# Designing a nanobody against Immunity protein 22

An aspartate on a helix, flanked by glutamates and aromatic loop residues, marks an acidic site on Immunity protein 22 from a Chitinophagaceae bacterium. The binder is a nanobody. All structures and outcomes here are computed, and none has been tested experimentally.

Target sequence: MTQLSAFWLARFDNEQDLINYIEYHHDAAGNATCPFDAALGGHGYDADYLECVYTDPEDLVHETGDFSYAEHFGAALQEKVQAIGGEWNTLLMLTARKGAYNDFLFGAEPAESPAPHLRFVESFVYEVTEQEDGIN

Starting nanobody: QVQLVESGGGLVQAGGSLRLSCAASGSPISKYAIGWYRQAPGKQRELVAAIRRDGDINYADSVKGRFTLSRDNAKNTVYLQMNSLKPEDTAVYYCNVGRRVLYWGQGTQVTVSS

Predicted complex (target, then binder):
């Protein structure tokens, strides 16, 4: 099964600003919106597959191995984050499975934005097996 | 697509013990960083203990020496052993994948009476 993990670096002044950026909000008409979804093109990502870390910039690179499925990308992600450098305090991951959840990520251009400062790192494409997925 | 279910909460007197369980299905729990969190009424949810994917374990200062996190891969379960419980430990306890912030289970209630 083909799976993708897409990564962004960001900087927020506080953790609540991160939560407000990634959380869906419903308006009076019942429309669900969030700033991160808008940055991705308004596809409506499945938040069950969003992971993030908010920490001091000097610690961020040590968190790359703790994301789900990091056995497929963790070392490469760490190298990319180190090479980008800068004072990032947030790493965001969206996971997609081809033909299933968040499938739009397989063809999407990287989202970047000056507010908040959102920097695309990379999309890692990998295969997962039935055993790795816990299908028995 | 791991699913996590919390259990093992209850009413206990101060100084007592409880063992919480975080049972995983749909994937091996050893593939994930797992955290225990708690939320008391009117307070923000806070991290209590976490196990990283490499097996390293961290505790909040307020629970160090009283709580012990462990993982049993054969049972696909993470445990939180809570000893020397205090009334301020009263909360709903949640387990989650350590990087997932928008999805939370039902939790399990822990109530510590004085």
């Amino acid at each position: 099964m083909t799976q993708l993990s897409a990564f962004w670096l960001a900087r927020f002044d506080n953790e609540q600003d991160l939560i407000n950026y990634i959380e869906y909000h419903h308006d009076a008409a019942g429309n669900a919106t969030c700033p991160f979804d808008a940055a991705l093109g308004g596809h409506g990502y499945d938040a069950d597959y969003l992971e993030c870390v908010y920490t001091d910039p000097e610690d961020l690179v040590h968190e790359t191995g703790d994301f789900s499925y990091a056995e497929h990308f963790g070392a490469a992600l760490q190298e990319k984050v180190q090479a980008i450098g800068g004072e990032w305090n947030t790493l965001l991951m969206l996971t997609a499975r081809k033909g299933a959840y968040n499938d739009f990520l397989f063809g999407a251009e990287p989202a970047e934005s000056p507010a908040p400062h959102l920097r695309f790192v990379e999309s890692f494409v990998y295969e997962v097996t039935e055993q790795e997925d816990g299908i028995n | 697509q791991v699913q996590l279910v919390e259990s093992g909460g209850g009413l206990v007197q101060a100084g007592g013990s409880l063992r919480l369980s975080c049972a995983a299905s749909g994937s091996p729990i050893s593939k994930y960083a797992i955290g225990w969190y708690r939320q008391a009424p009117g307070k923000q949810r806070e991290l209590v203990a976490a196990i990283r994917r490499d097996g390293d374990i961290n505790y909040a200062d307020s629970v160090k020496g009283r709580f012990t996190l462990s993982r049993d891969n054969a049972k696909n379960t993470v445990y939180l052993q809570m000893n020397s419980l205090k009334p301020e430990d009263t909360a709903v306890y949640y387990c989650n994948v350590g990087r997932r912030v928008l999805y939370w289970g039902q939790g399990t209630q822990v109530t510590v009476s004085s």

Numbering runs sequentially along each chain, without an antibody scheme. Every swap is in the nanobody and is judged against the baseline, the best design so far.

## Round 1: K31→S

Q: What is the verdict on K31→S?

A: Strongly detrimental, the prediction says. In CDR1, K31 rests against target E132, while the serine variant has no reliable pose. Losing a positive charge near an acid may matter in this setting.

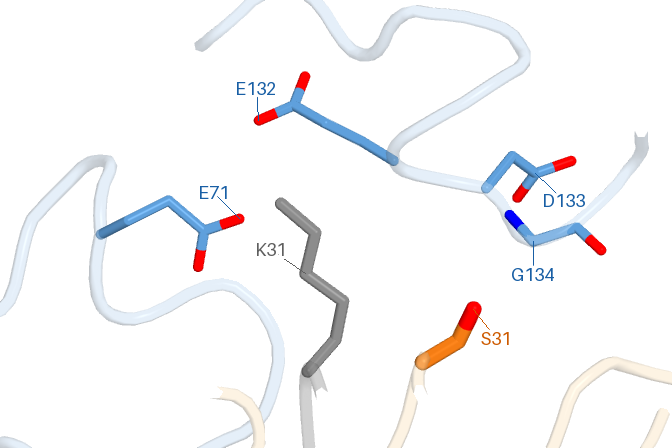
K31→S beside target E71 and E132, with the old side chain gray, the new one orange and target residues blue. Dashes in these pictures mark polar contacts in a single prediction; the description keeps to bonds found in a majority of the models.

## Round 2: R100→F

Q: Could R100→F boost affinity for the target?

A: No, predicted binding falls. This CDR3 arginine only grazes target D48, L50 and E51, yet phenylalanine leaves the placement uncertain. The charge may attract those acids without close contact.

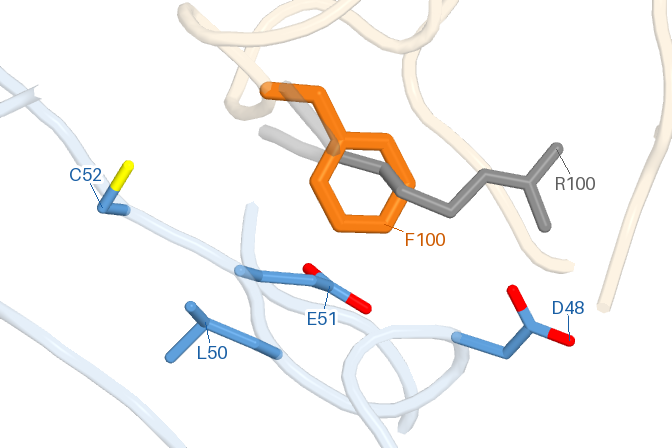
R100→F near target D48, L50 and E51.

## Round 3: S27→R

Q: Does S27→R help, hurt or do neither?

A: It hurts badly in the model. S27 in CDR1 skims target E132, D133 and G134. Arginine looks complementary to them, but no dependable pose emerges, and the contacts do not say why.

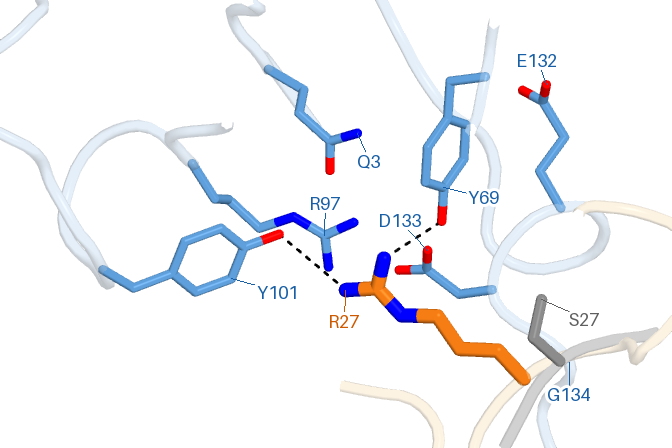
S27→R near target Y69, E132, D133 and G134.

## Round 4: V101→G

Q: Is the V101→G variant a poorer binder than the baseline?

A: Yes, predicted to be far poorer. V101 in CDR3 lies against target C52. Glycine removes that nonpolar side chain and may loosen the loop, which could explain its uncertain docking.

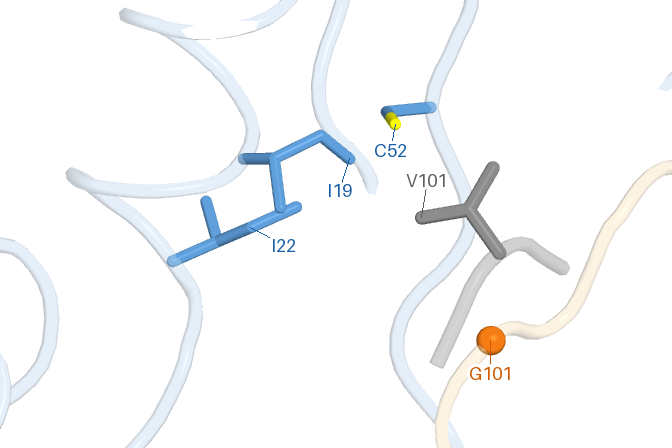
V101→G laid onto the earlier pose, with target I19, I22 and C52.

## Round 5: R99→G

Q: Would adopting R99→G improve our hit?

A: No, it is a major predicted setback. R99 in CDR3 forms salt bridges with target E63 and D66, leans on E51, D66 and F67, and hydrogen-bonds backbone to backbone with C52. The glycine variant finds no convincing pose, suggesting that arginine anchors the loop.

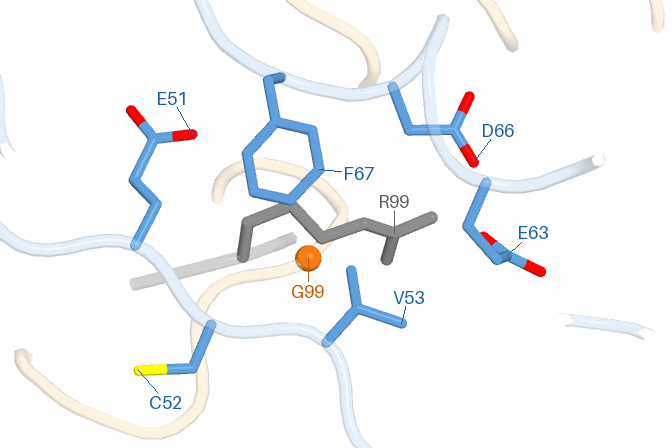
R99→G among target E51, C52, E63, D66 and F67.

## Round 6: K31→D

Q: What is the verdict on K31→D?

A: Detrimental, as modelled. The lysine beside target E132 becomes an acid, and the pose becomes unreliable. Repulsion is plausible, although neutral serine fares even worse in round 1, so charge cannot be the whole explanation.

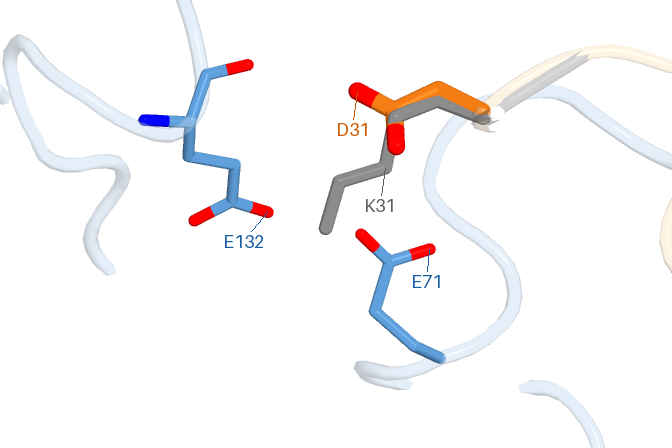
K31→D laid onto the earlier pose, with target E71 and E132.

## Round 7: R53→V

Q: Could R53→V strengthen binding?

A: No, it is expected to weaken it. R53 in CDR2 pairs with target E71, hydrogen-bonds with G65 and D66, and lies against D66 and A70. Valine gives no trustworthy pose, perhaps because it is too short to cover this surface.

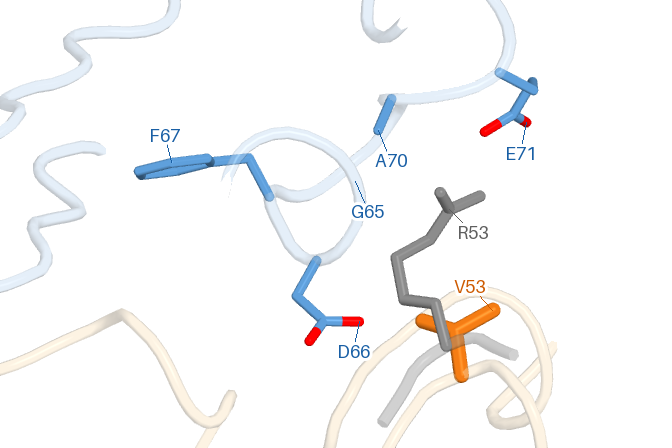
R53→V near target G65, D66, A70 and E71.

## Round 8: R53→W

Q: How does R53→W rate?

A: It hurts predicted binding. Tryptophan is large but cannot make arginine's salt bridge to target E71, and its placement is uncertain. Bulk alone apparently does not compensate on this baseline.

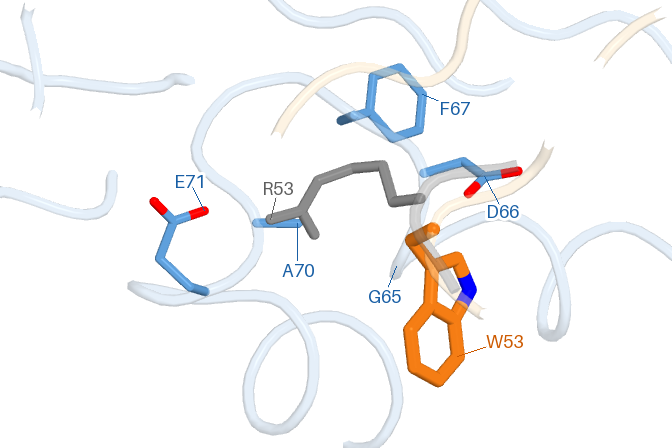
R53→W laid onto the earlier pose, with target G65, D66, A70 and E71.

## Round 9: Y32→F

Q: Does Y32→F make a poorer binder?

A: No, the two are predicted to be about equivalent, so Y32 stays. Either ring at this CDR1 position rests on target S68, suggesting that the tyrosine hydroxyl adds little.

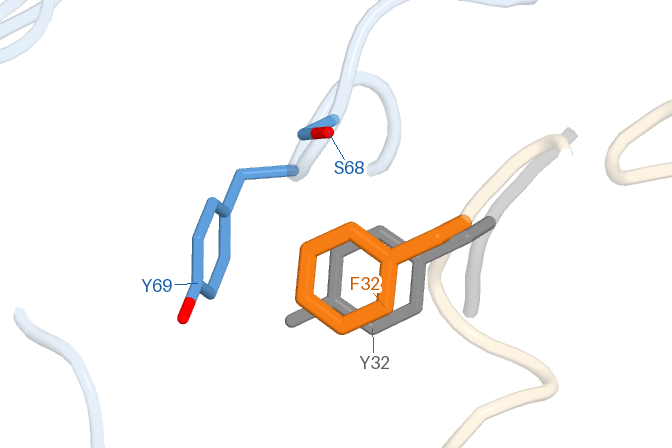
Y32→F beside target S68 and Y69.

## Round 10: R52→K

Q: Would taking up R52→K improve our hit?

A: No, it is a computed setback. R52 in CDR2 forms salt bridges with target E63 and D66 and hydrogen-bonds to the H62 backbone. Lysine keeps the charge but not a reliable pose, so arginine's reach or broad, flat tip may matter.

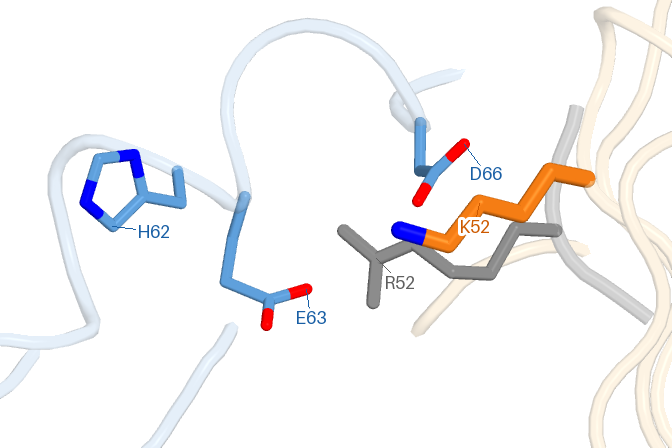
R52→K near target H62, E63 and D66.

## Round 11: R52→K/R53→M/V101→I

Q: What is the verdict on R52→K/R53→M/V101→I?

A: Predicted to be strongly detrimental. The swaps replace the CDR2 arginines facing target E63, D66 and E71 and enlarge the residue on target C52. No credible pose remains. R52→K already loses alone, but the blame cannot be apportioned.

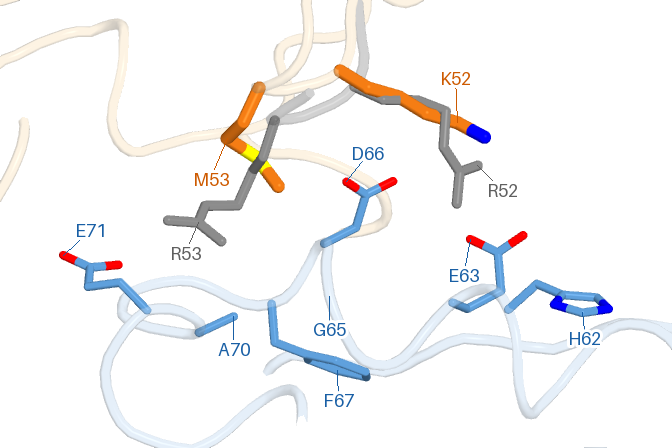
R52→K and R53→M laid onto the earlier pose, with target E63, D66 and E71.

## Round 12: V97→R

Q: Could V97→R raise affinity?

A: No, predicted affinity drops sharply. V97, at the base of CDR3, makes only glancing contact with target E51 and S68. The arginine variant cannot be placed reliably, perhaps because a long side chain crowds the loop.

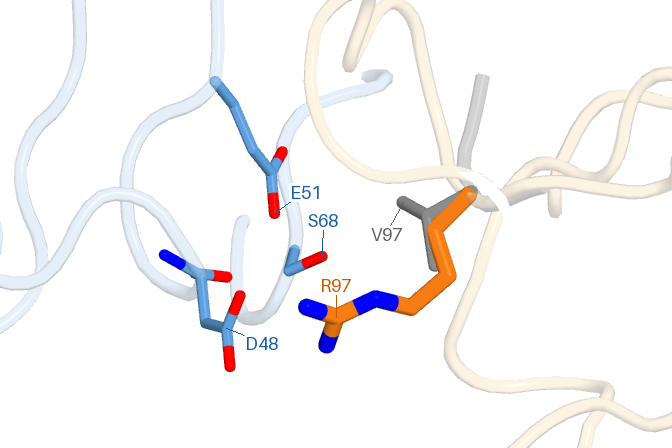
V97→R laid onto the earlier pose, with target D48, E51 and S68.

## Round 13: Y32→H

Q: Does Y32→H help, hurt or do neither?

A: It helps in the prediction and becomes the baseline. Tyrosine simply rests on target S68, whereas histidine also hydrogen-bonds to it and touches Y69. Nearby, binder K31 gains a backbone hydrogen bond with target Y69 and contact with E71, and binder P28 meets target E132. Since phenylalanine changes little, the smaller, polar ring probably seats CDR1 better.

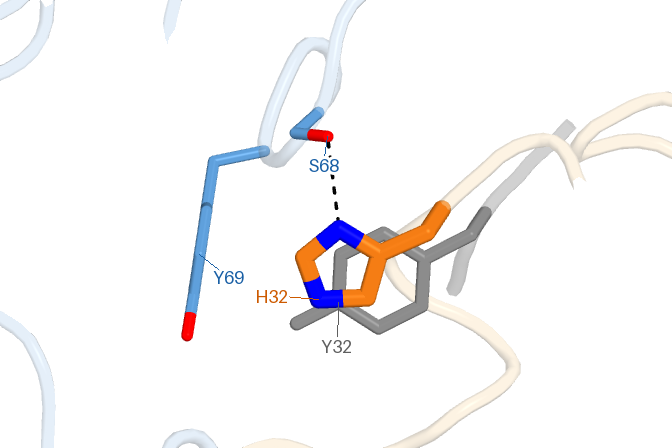
Y32→H beside target S68 and Y69.

## Round 14: R53→W

Q: With H32 in place, does R53→W give a poorer binder?

A: Yes, a far poorer one by prediction. Arginine still bonds with target G65, D66 and E71, and tryptophan again leaves the docking unresolved. The new CDR1 contacts apparently do not offset the loss.

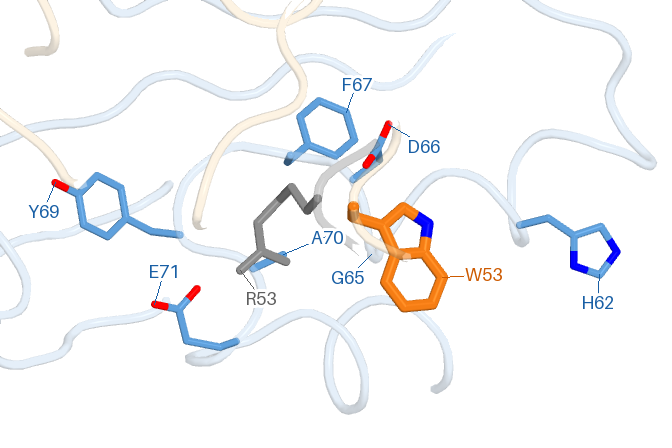
R53→W laid onto the earlier pose, with target G65, D66, A70 and E71.

## Round 15: K31→S

Q: Would adding K31→S to the H32 baseline improve our hit?

A: Yes, it is a predicted improvement and is carried forward. Serine gives up lysine's salt bridges with target E71 and E132, but hydrogen-bonds to E71 and keeps the backbone bond with Y69. Binder R53 gains packing against target E71 and binder R100 bonds to the target's D48 backbone, while binder V101 loses touch with target I19. The same swap loses in round 1, so H32 may secure the loop enough to make lysine dispensable.

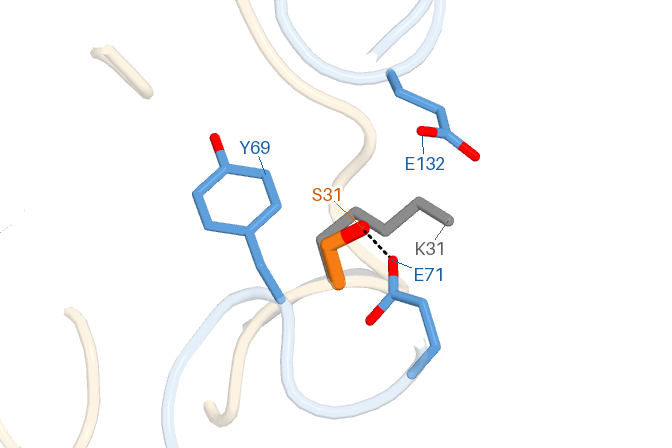
K31→S near target Y69, E71 and E132.

## Round 16: A33→L

Q: What is the verdict on A33→L?

A: Detrimental, by computation. Alanine in CDR1 hardly reaches target D66, and leucine presses against it. However, binder R52 loses its salt bridge with target E63, and binder R53 loses its backbone bond and packing with D66. Leucine seems to crowd these arginines.

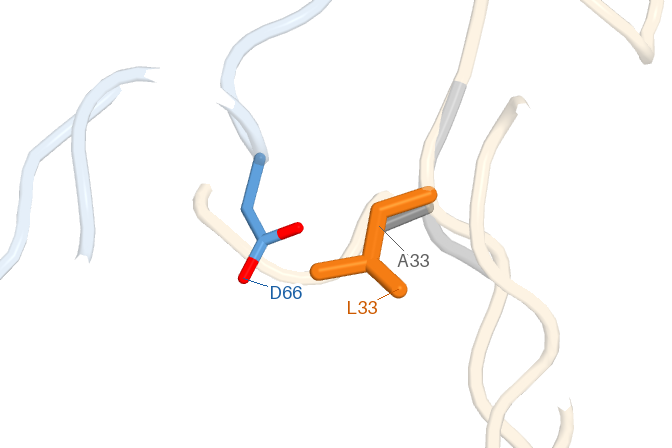
A33→L beside target D66.

## Round 17: R53→W

Q: Could R53→W boost affinity on the S31/H32 baseline?

A: No, a steep fall is predicted. Arginine now both packs against and pairs with target E71, and tryptophan again yields no dependable pose. With A33 retained, arginine's polar contacts seem hard to replace.

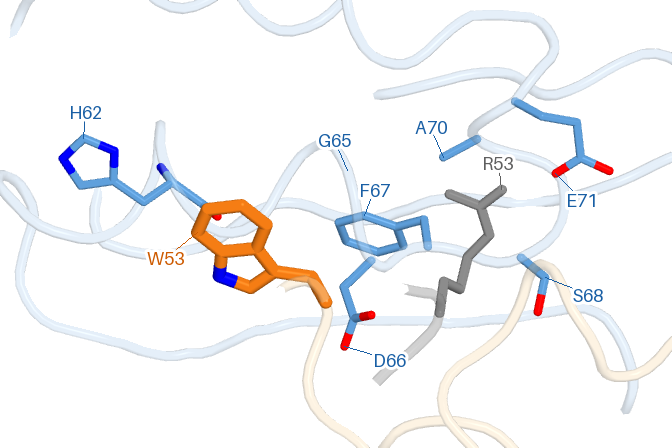
R53→W laid onto the earlier pose, with target G65, D66, A70 and E71.

## Round 18: A33→L/R53→W/Y103→F

Q: How does A33→L/R53→W/Y103→F rate?

A: It helps predicted binding, and all three swaps are kept. L33 meets target D66, W53 trades arginine's polar bonds for packing on A70 and E71, and F103 in CDR3 adds A47 to tyrosine's contact with D48.

Binder R52 gains contact with target G65 but loses its E63 salt bridge and D66 packing. Binder R99 adds a backbone bond to target E51, and binder S31 loses its bond to target E71.

A33→L and R53→W each lose alone on this baseline. Leucine may cover D66 where tryptophan leaves it, but Y103→F is never tried separately, so no single swap earns the credit.

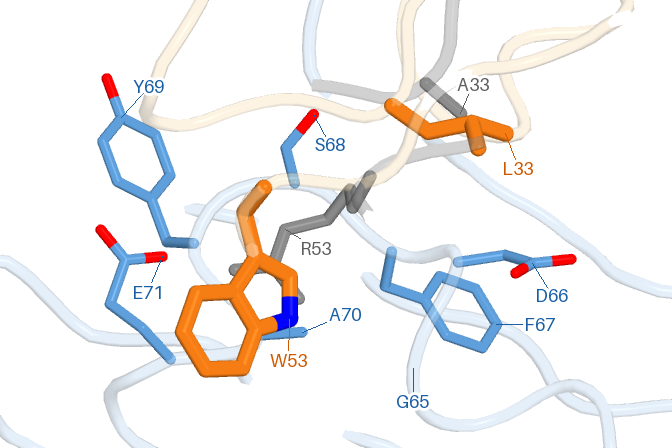
A33→L and R53→W near target D66, A70 and E71.

## What this target wants

The best design carries K31→S/Y32→H/A33→L/R53→W/Y103→F. It is predicted to bind far better than the start, with a confidently modelled interface.

Final nanobody: QVQLVESGGGLVQAGGSLRLSCAASGSPISSHLIGWYRQAPGKQRELVAAIRWDGDINYADSVKGRFTLSRDNAKNTVYLQMNSLKPEDTAVYYCNVGRRVLFWGQGTQVTVSS

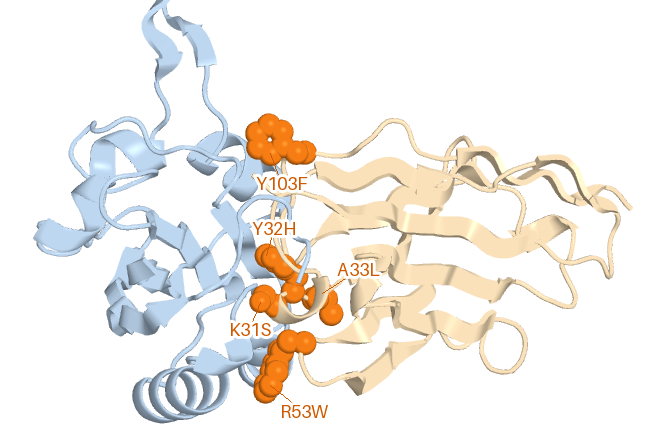
The final complex, with the target pale blue, the binder pale orange and the changed side chains as orange spheres.

In CDR3, the predictions favor arginine at 99, paired with target E63 and D66 while its backbone bonds to the strand at E51 and C52. Nonpolar side chains sit alongside it: V101 on target C52, L102 on I22 and E23, and F103 on A47 and D48. Arginine is also preferred to phenylalanine at binder position 100 and to lysine at 52.

In CDR1, they favor histidine at 32, engaging target S68 and Y69, and then small, polar serine at 31. Binder L33 and W53, covering target D66, A70 and E71, are favored only as a set with F103. Otherwise, A33 and R53 fare better.

The predictions argue against glycine at binder positions 99 and 101, aspartate at 31, and arginine at 27 or 97. Although the site is acidic, added positive charge is no shortcut, and the value of a swap can reverse when its neighbors change.